# Substitutions in a nanobody designed against the ATP synthase epsilon chain

The starting design is a 123-residue nanobody modelled against the strands and adjoining loops of the ATP synthase epsilon chain from Clostridium tepidiprofundi. All structures and outcomes here are computed, so experiments might show something different.

Target: MGKMDISVLTPQSTFYSGEISKLFVTDINGSLGILPNHSPLITVLIPSTVRFVSSDGGEKEFSISQGILKVINNKIVILCDECKWKSEP

Starting nanobody: QVQLQESGGGLVQAGGSLRLTCALSERIDSRYFLGWFRQPPGKEREFVASLLVSSGSTHYTDSVKGRFTISRDNAENTLYLQMNSLKTEDTAVYYCAAIRLDLDEVYGFERYWGQGTQVTVSS

A model of the two together, with the target as the first chain:
Amino acid sequence: MGKMDISVLTPQSTFYSGEISKLFVTDINGSLGILPNHSPLITVLIPSTVRFVSSDGGEKEFSISQGILKVINNKIVILCDECKWKSEP
Amino acid sequence: QVQLQESGGGLVQAGGSLRLTCALSERIDSRYFLGWFRQPPGKEREFVASLLVSSGSTHYTDSVKGRFTISRDNAENTLYLQMNSLKTEDTAVYYCAAIRLDLDEVYGFERYWGQGTQVTVSS
């Protein structure tokens, strides 16, 4: 199974860093799913929930107020100003 | 190697205003995600305001909404923070910060910080 490395960064610090298999975001054009070997992409993320599946199979969600997504060579960078983890019920 | 340098801090009475300036050593363009952070005495550094240059979108922490305005001037390579109706709890070292996308390669971005400028609000 292919895997991707993600870094979620703010100007101040690293919010999350890890290995994931799936990423779901919302950009100005709608919802996007990112899987391994996705073509290169840079896009602007709108206020939304970001969801990903970690390599151990767990799903995690966090909210962002705005950001930038960059995907190249199975490396993912999300730049955001504020990020907050969401609780599961 | 982008250099960020803050200025405009100082001593001001509550209710007053200050404008902080952050000079960047290169042109501000759509590659940049810019922000202001502050570190109050004895506390951790906290987010104040941000500007996503590509969209022009701004965001503010709740405690400064309506009082602070982030803006920029491309001709001067300068980021501003206009601070109005200052309160004693706004006392902090204020830092300018930037993330720049590197369009050439895989890692794709660089993070930069200024050295900080002191703002002291007295009652």

Numbering is sequential along each chain, with no antibody scheme applied. The nanobody's CDR1 and CDR2 sit around target Q66 and D81, while CDR3 reaches across target L9, I68, K70 and L79. Framework residues F37, R45 and W113 meet the target's P11–Q12 loop. Each trial is compared with the reference, the best design so far, which is initially this one.

## Trial 1: S57R/I99F/Y107R

In CDR2, S57 hydrogen-bonds to target Q66. In CDR3, I99 packs against target P11 and L79, and Y107 grazes target K70 and V77.

Predicted binding is reduced, and the variant has no reliable pose. An arginine near target K70 could be repelled, but the three substitutions cannot be separated here.

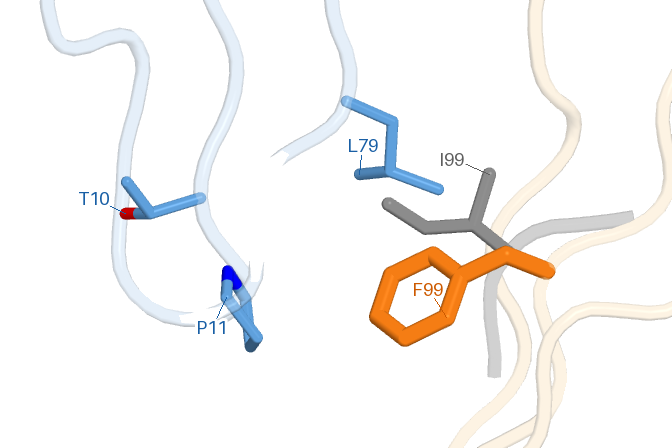
I99F beside target T10, P11 and L79, with the old side chain gray, the new one orange and target residues blue. Only one of the repeated predictions is pictured each time, with dashes for its possible hydrogen bonds; the text follows the consensus of the predictions, so the two can differ.

## Trial 2: E105D

E105 in CDR3 makes a backbone hydrogen bond with target K70.

Predicted binding is essentially unchanged, so the reference stays. Aspartate keeps both the bond and the negative charge, and a main-chain contact probably cares little about a slightly shorter side chain.

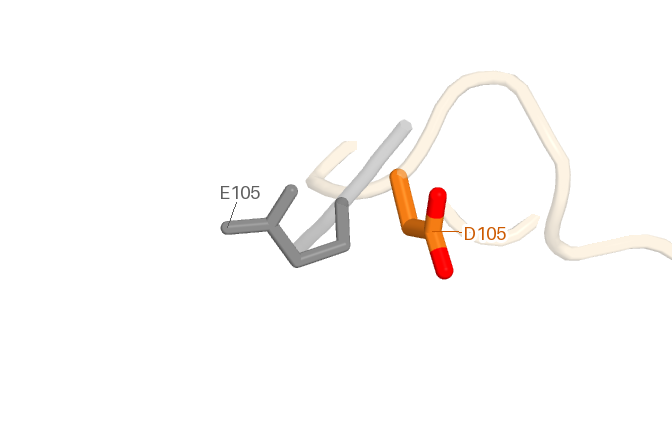
E105D, with no target residue near enough to be drawn.

## Trial 3: L52R

L52 in CDR2 rests on target V44 and I68.

The predicted effect is negative, with no dependable placement of the nanobody. Both target residues are aliphatic, so they likely offer arginine's charge little compensation for leaving water.

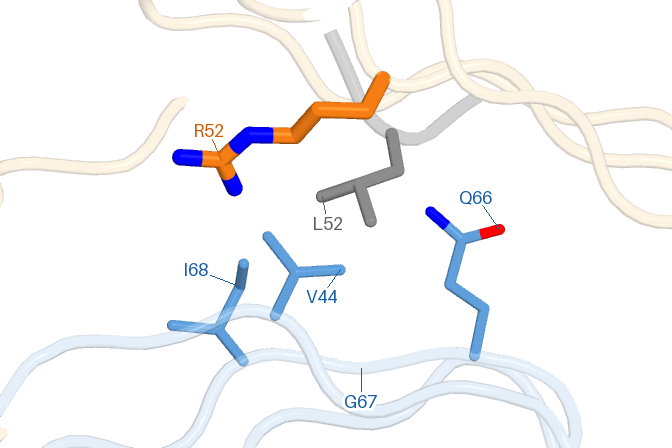
L52R with target V44, Q66, G67 and I68.

## Trial 4: R111M

R111 in CDR3 lies against target P11 and hydrogen-bonds to the backbone of target T10 and P11.

This variant is inferior by the score, and its pose is uncertain. Methionine can supply nonpolar packing but has no side-chain donors for backbone carbonyls, which probably explains the loss.

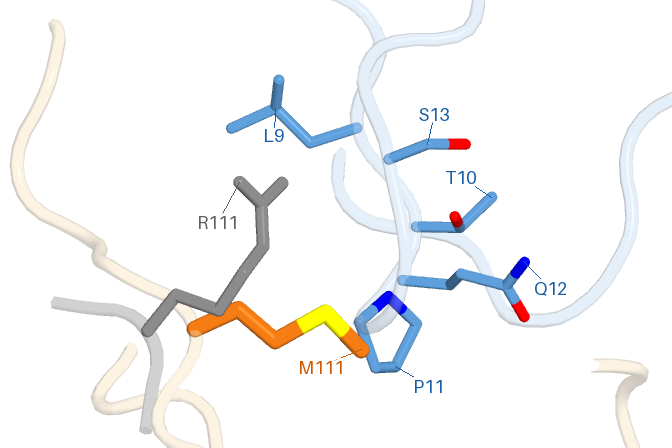
R111M laid onto the reference pose, with target L9 through S13.

## Trial 5: F33Y/L52I/I99F

F33 in CDR1 contacts target Q66, L79, C80 and D81. L52 sits on target V44 and I68, and I99 on target P11 and L79.

Predicted binding is improved, and this becomes the reference. Y33 packs against target P11, L79 and D81 and adds a hydrogen bond to D81, a natural job for its hydroxyl. I52 extends its contacts to target Q66 and G67, while F99 keeps the same partners. Any of these may contribute, and I99F, also present in trial 1, is evidently acceptable in this company.

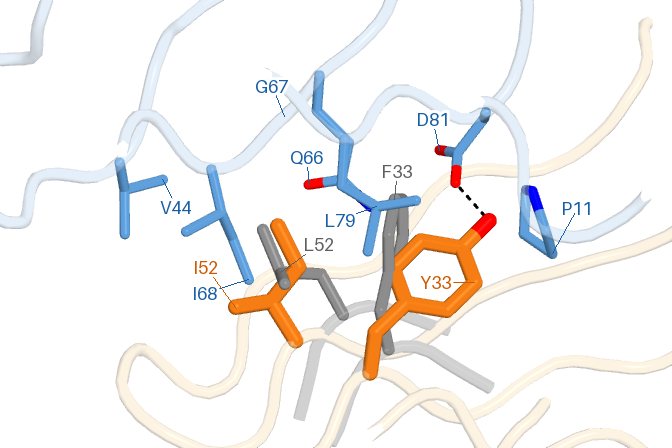
F33Y and L52I with target P11, V44, Q66, G67, I68, L79 and D81.

## Trial 6: F99I/L101I/R111M

All three sites are in CDR3. F99 covers target P11 and L79, L101 touches target I68, and R111 now only skims target L9, T10 and P11.

Predicted binding is sharply reduced, and no credible pose emerges. R111M was unfavorable alone, making it a suspect, though a smaller residue at 99 and altered branching at 101 could also loosen the packing.

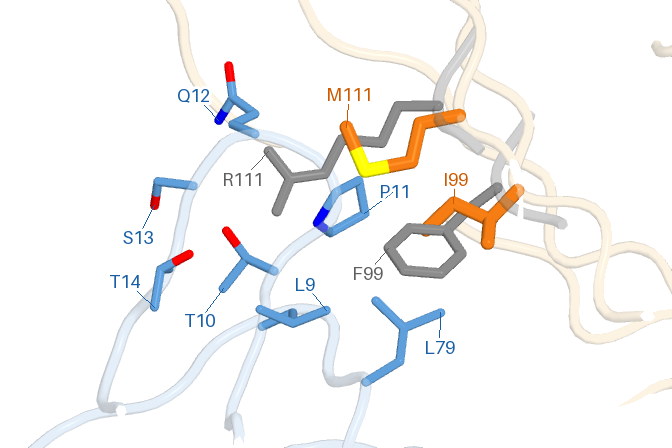
F99I and R111M laid onto the reference pose, with target L9 through T14 and L79.

## Trial 7: H59Y/D102K/R111M

H59 in CDR2 contacts target S65, Q66 and D81 and hydrogen-bonds to target E82. D102 in CDR3 has a backbone hydrogen bond with target K70, and R111 lightly touches the target's P11 loop.

The predicted effect is strongly negative, and the binding mode is unresolved. D102K reverses a charge near a target lysine, and R111M is present again. Either could mask whatever H59Y does.

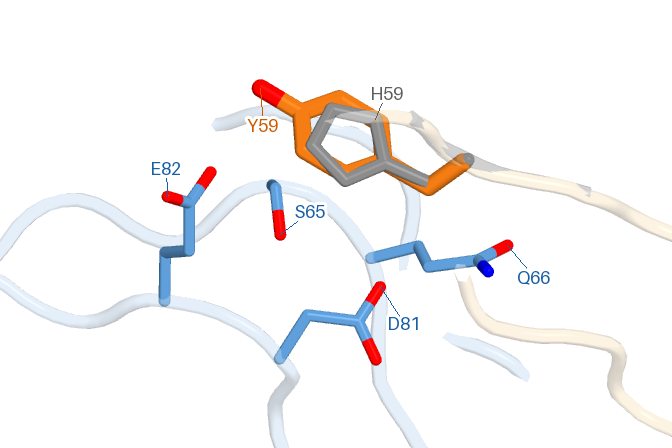
H59Y laid onto the reference pose, with target S65, Q66, D81 and E82.

## Trial 8: I52S/F99V/Y107T

I52 lies across target V44, Q66, G67 and I68. F99 meets target P11 and L79, and Y107 contacts target S7.

By the score this is far inferior, with no trustworthy pose. Every substitution shrinks a side chain, so lost nonpolar coverage is a plausible shared cause.

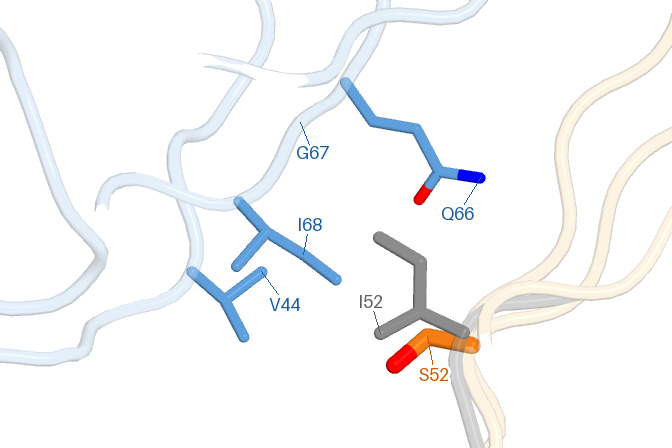
I52S laid onto the reference pose, with target V44, Q66, G67 and I68.

## Trial 9: S54K/S55G/F109Y

S54 and S55 in CDR2 only brush target V44. F109 in CDR3 packs against target L9.

Predicted binding is greatly improved, and all three substitutions carry forward. Y109 spans target L9, V77 and L79, K54 grazes target I42 and V44, and G55 has no lasting contact. Elsewhere, W113 gains packing on target P11, and H59 loses its bond to target E82. Wider coverage of the hydrophobic strands by Y109 is an appealing explanation, but glycine may also ease the CDR2 turn.

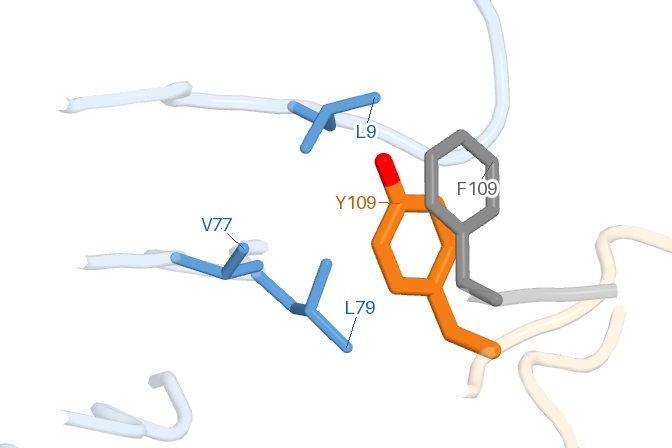
F109Y with target L9, V77 and L79.

## Trial 10: S50T/L101G/G108F

S50 in CDR2 hydrogen-bonds to target Q66 and D81. L101 rests on target I68, and G108 in CDR3 makes a backbone hydrogen bond with target K70.

The variant is much inferior by the score and cannot be placed with confidence. L101G removes a hydrophobic side chain, while G108F adds a ring where the backbone approaches the target. Either might disrupt CDR3, and the role of S50T is unknown.

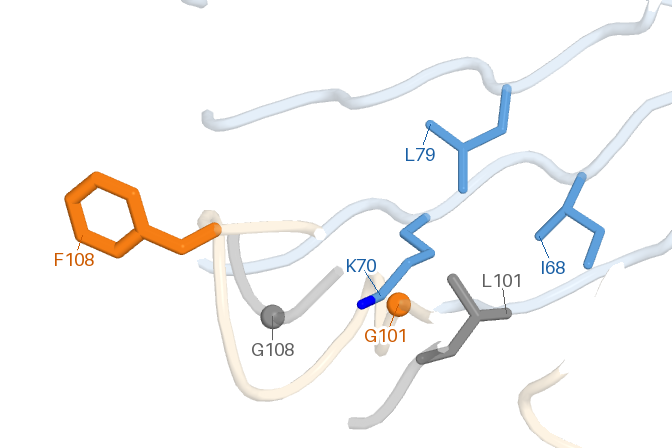
G108F and L101G laid onto the reference pose, with target I68, K70 and L79.

## Trial 11: H59Y

In the current reference, H59 packs against target P47, S65 and Q66.

The predicted effect is positive, so Y59 joins the reference. Its partners are the same, and the contacts alone do not explain the gain, although a larger ring may cover the proline better. This suggests that trial 7 suffered from its other substitutions, or that H59 mattered more while it still bonded to target E82.

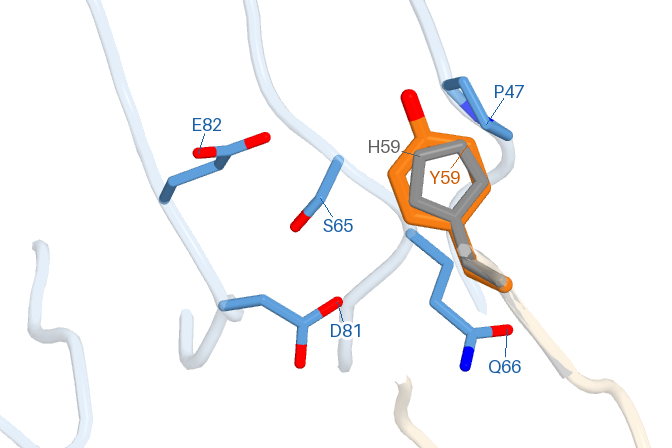
H59Y with target P47, S65, Q66, D81 and E82.

## Trial 12: T58D/Y59Q/E105K

T58 in CDR2 is in marginal contact with target Q66. Y59 covers target P47, S65 and Q66, and E105 has its backbone bond with target K70.

Predicted binding is greatly reduced. D58 remains peripheral and K105 keeps the backbone bond, but Q59 no longer reaches target P47. Y33 loses its contacts with target Q66, G67 and I68 while picking up P11, and K54 settles onto target I42 and V44. Losing the ring at 59 and putting a positive charge near target K70 are both possible causes.

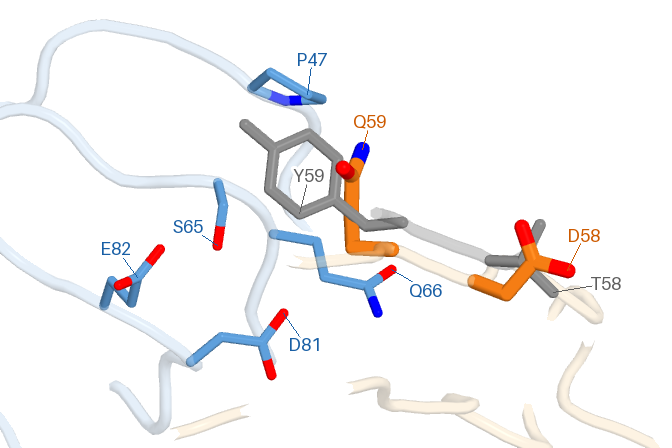
Y59Q and T58D with target P47, S65, Q66, D81 and E82.

## Trial 13: S57N

S57 hydrogen-bonds to target Q66.

The predicted effect is about neutral, and the reference keeps serine. N57 still reaches target Q66, now through a backbone hydrogen bond, so another small polar residue seems to serve equally well.

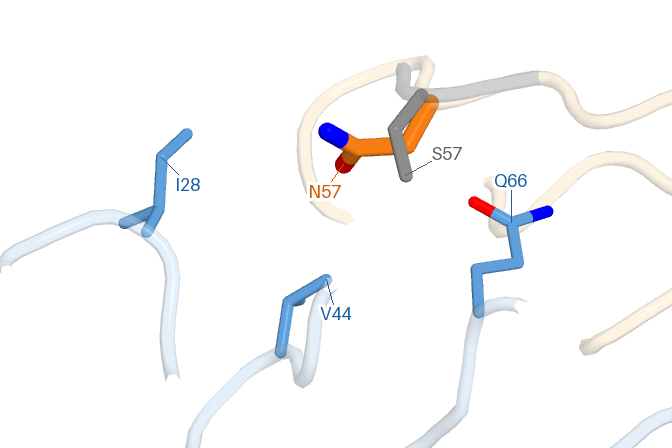
S57N with target I28, V44 and Q66.

## Trial 14: Y33L/Y59H/G108E

Y33 now packs against target G67, I68, L79, C80 and D81, hydrogen-bonding to the D81 side chain and the backbone of Q66 and D81. Y59 lies by target P47, S65 and Q66, and the G108 backbone bonds with target K70.

The predicted effect is heavily negative, leaving no well-defined pose. Leucine lacks tyrosine's ring and hydroxyl, and Y59H undoes a favorable substitution. Glutamate could in principle pair with target K70, but any such benefit is not evident here.

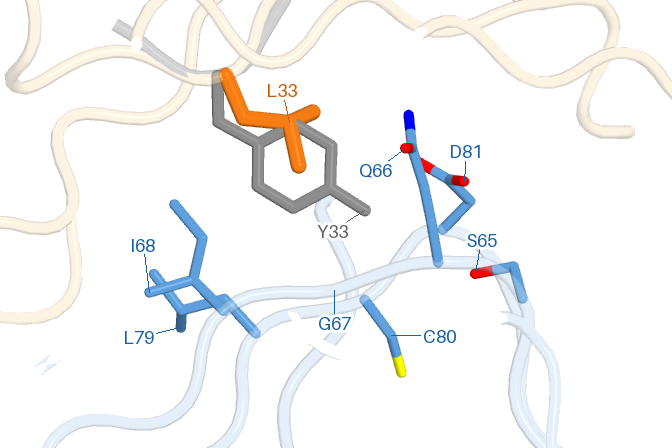
Y33L laid onto the reference pose, with target S65 through I68 and L79 through D81.

## Trial 15: Y33L/T58V/Y59H

Y33 bridges the target's Q66 and D81 segments, T58 grazes target Q66, and Y59 rests against target P47, S65 and Q66.

This too is far inferior by the score, with the pose in doubt. G108 is intact this time, so suspicion falls on the shared Y33L/Y59H pair, though T58V is untested alone.

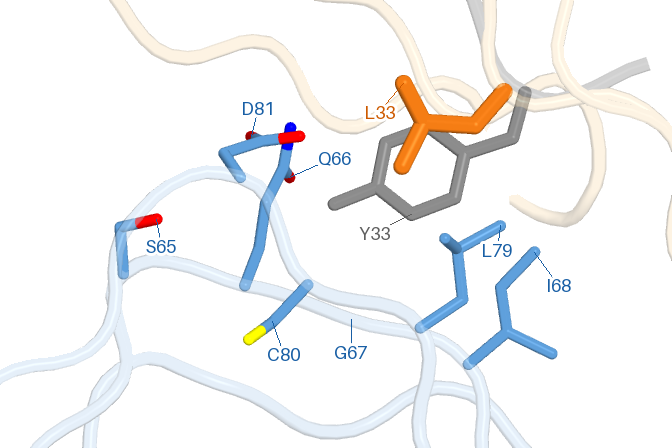
Y33L with target S65 through I68 and L79 through D81.

## Trial 16: S50N/S57K/V106I

S50 hydrogen-bonds to target Q66 and D81, and S57 to target Q66. V106 in CDR3 nestles among target K70, I72, K75, I76 and V77.

Predicted binding is markedly reduced, and the nanobody shifts position. N50 still bonds to both partners, but K57 and I106 make no stable contact. L101 gains target I42 and L103 gains target P40 and L41, while Y33 loses target C80 and its bond to the D81 backbone, and F37 loses target Q12. Isoleucine may be too large for valine's niche, or lysine may suit position 57 poorly.

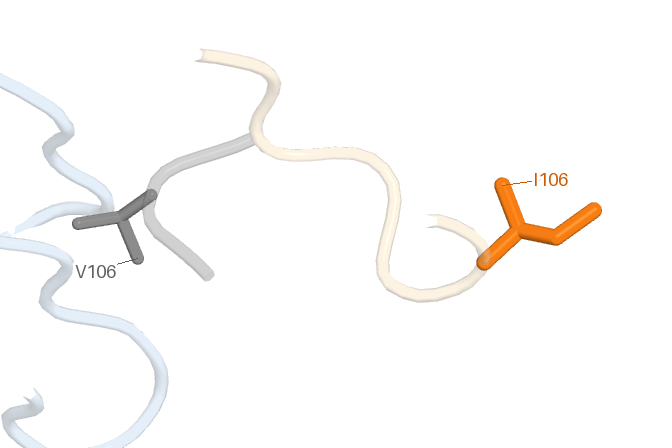
V106I with the earlier nanobody laid onto the new pose, and no target residue near enough to be drawn.

## Trial 17: Y59V/G108Q/R111N

Y59 contacts target P47, S65 and Q66, and G108 makes its backbone bond with target K70. R111 lies on target P11 and hydrogen-bonds to the backbone of target T10 and S13.

The predicted effect is strongly negative, and no convincing complex forms. Valine gives up the ring, glutamine may strain a backbone suited to glycine, and asparagine probably lacks arginine's reach. Their shares are unknown.

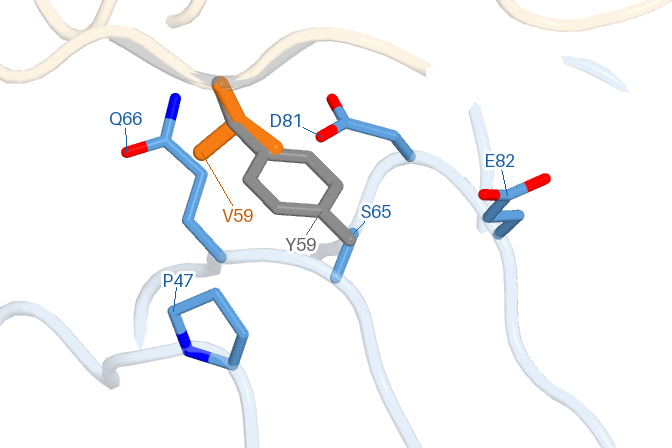
Y59V laid onto the reference pose, with target P47, S65, Q66, D81 and E82.

## Trial 18: Y33Q/S50H/Y107E

Y33 and S50 both hydrogen-bond to target Q66 and D81, with Y33 also packing on the adjacent strands. Y107 leans on target K75 and V77.

Predicted binding is much reduced, and the placement is unreliable. Two aromatic contact surfaces disappear together, and histidine may crowd the polar site that serine occupies.

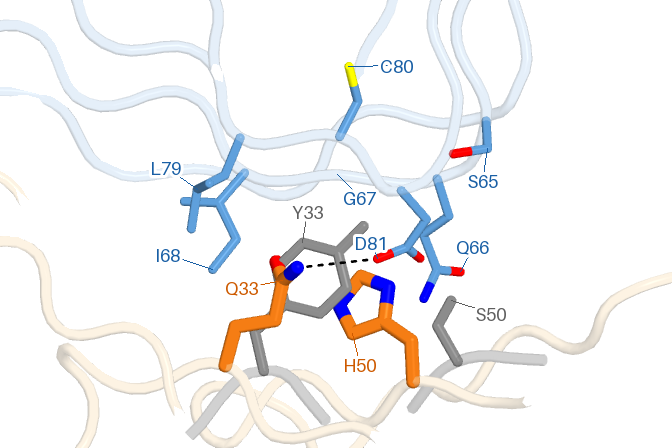
Y33Q and S50H with target S65 through I68 and L79 through D81.

## Trial 19: V106S

V106 packs among target K70, I72, K75, I76 and V77.

The variant is far inferior by the score. S106 makes a backbone hydrogen bond with target K70 but loses the packing. Y33 gives up target G67, C80 and its Q66 bond, while new contacts appear from Y33 and R111 to target P11 and from K54 to target I42. Since this substitution is alone, valine's nonpolar fit likely helps hold the wider interface in register.

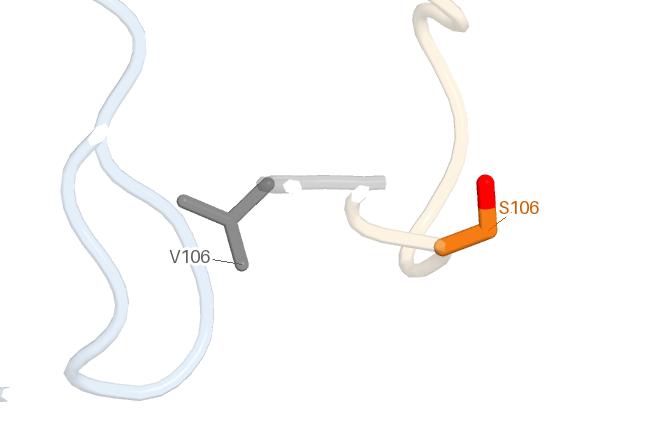
V106S with the earlier nanobody laid onto the new pose, and no target residue near enough to be drawn.

## The resulting design

The best design comes from trial 11 and carries F33Y/L52I/S54K/S55G/H59Y/I99F/F109Y. Its predicted binding is greatly improved over the start, and its interface is modelled with confidence.

Final nanobody: QVQLQESGGGLVQAGGSLRLTCALSERIDSRYYLGWFRQPPGKEREFVASLIVKGGSTYYTDSVKGRFTISRDNAENTLYLQMNSLKTEDTAVYYCAAFRLDLDEVYGYERYWGQGTQVTVSS

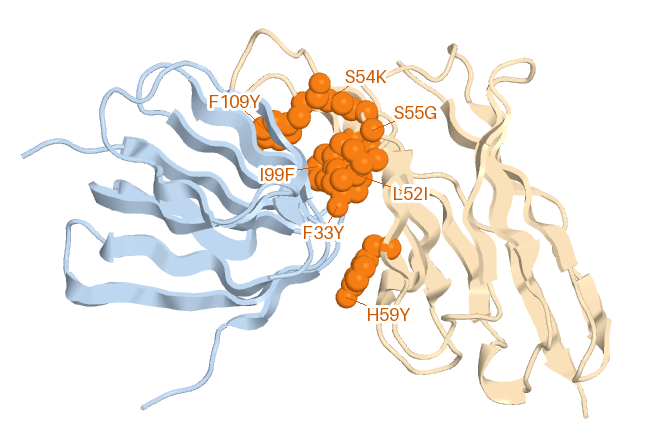
The final complex, with the target pale blue, the nanobody pale orange and side chains that differ from the start as orange spheres.

## What this target wants from a binder

The predictions favor nonpolar coverage of the target's strands: I52 on target V44 and I68, F99 and L101 around target L79, Y109 across target L9, V77 and L79, and V106 beside target I72. Single substitutions argue against arginine at binder position 52 and serine at 106.

Around target Q66 and D81, they favor Y33 for combined packing and hydrogen bonding, small polar residues at binder positions 50 and 57, and Y59 against target P47. The target's P11 loop is best served by R111, which bonds to its backbone, supported by framework F37, R45 and W113.

Target K70 is held through backbone bonds with binder D102, E105 and G108, and position 105 accepts either acidic residue. On the weaker evidence of combined substitutions, avoid adding positive charge near that lysine or at binder position 57, replacing G108, or removing the binder's aromatic rings at 33, 59, 99 and 107.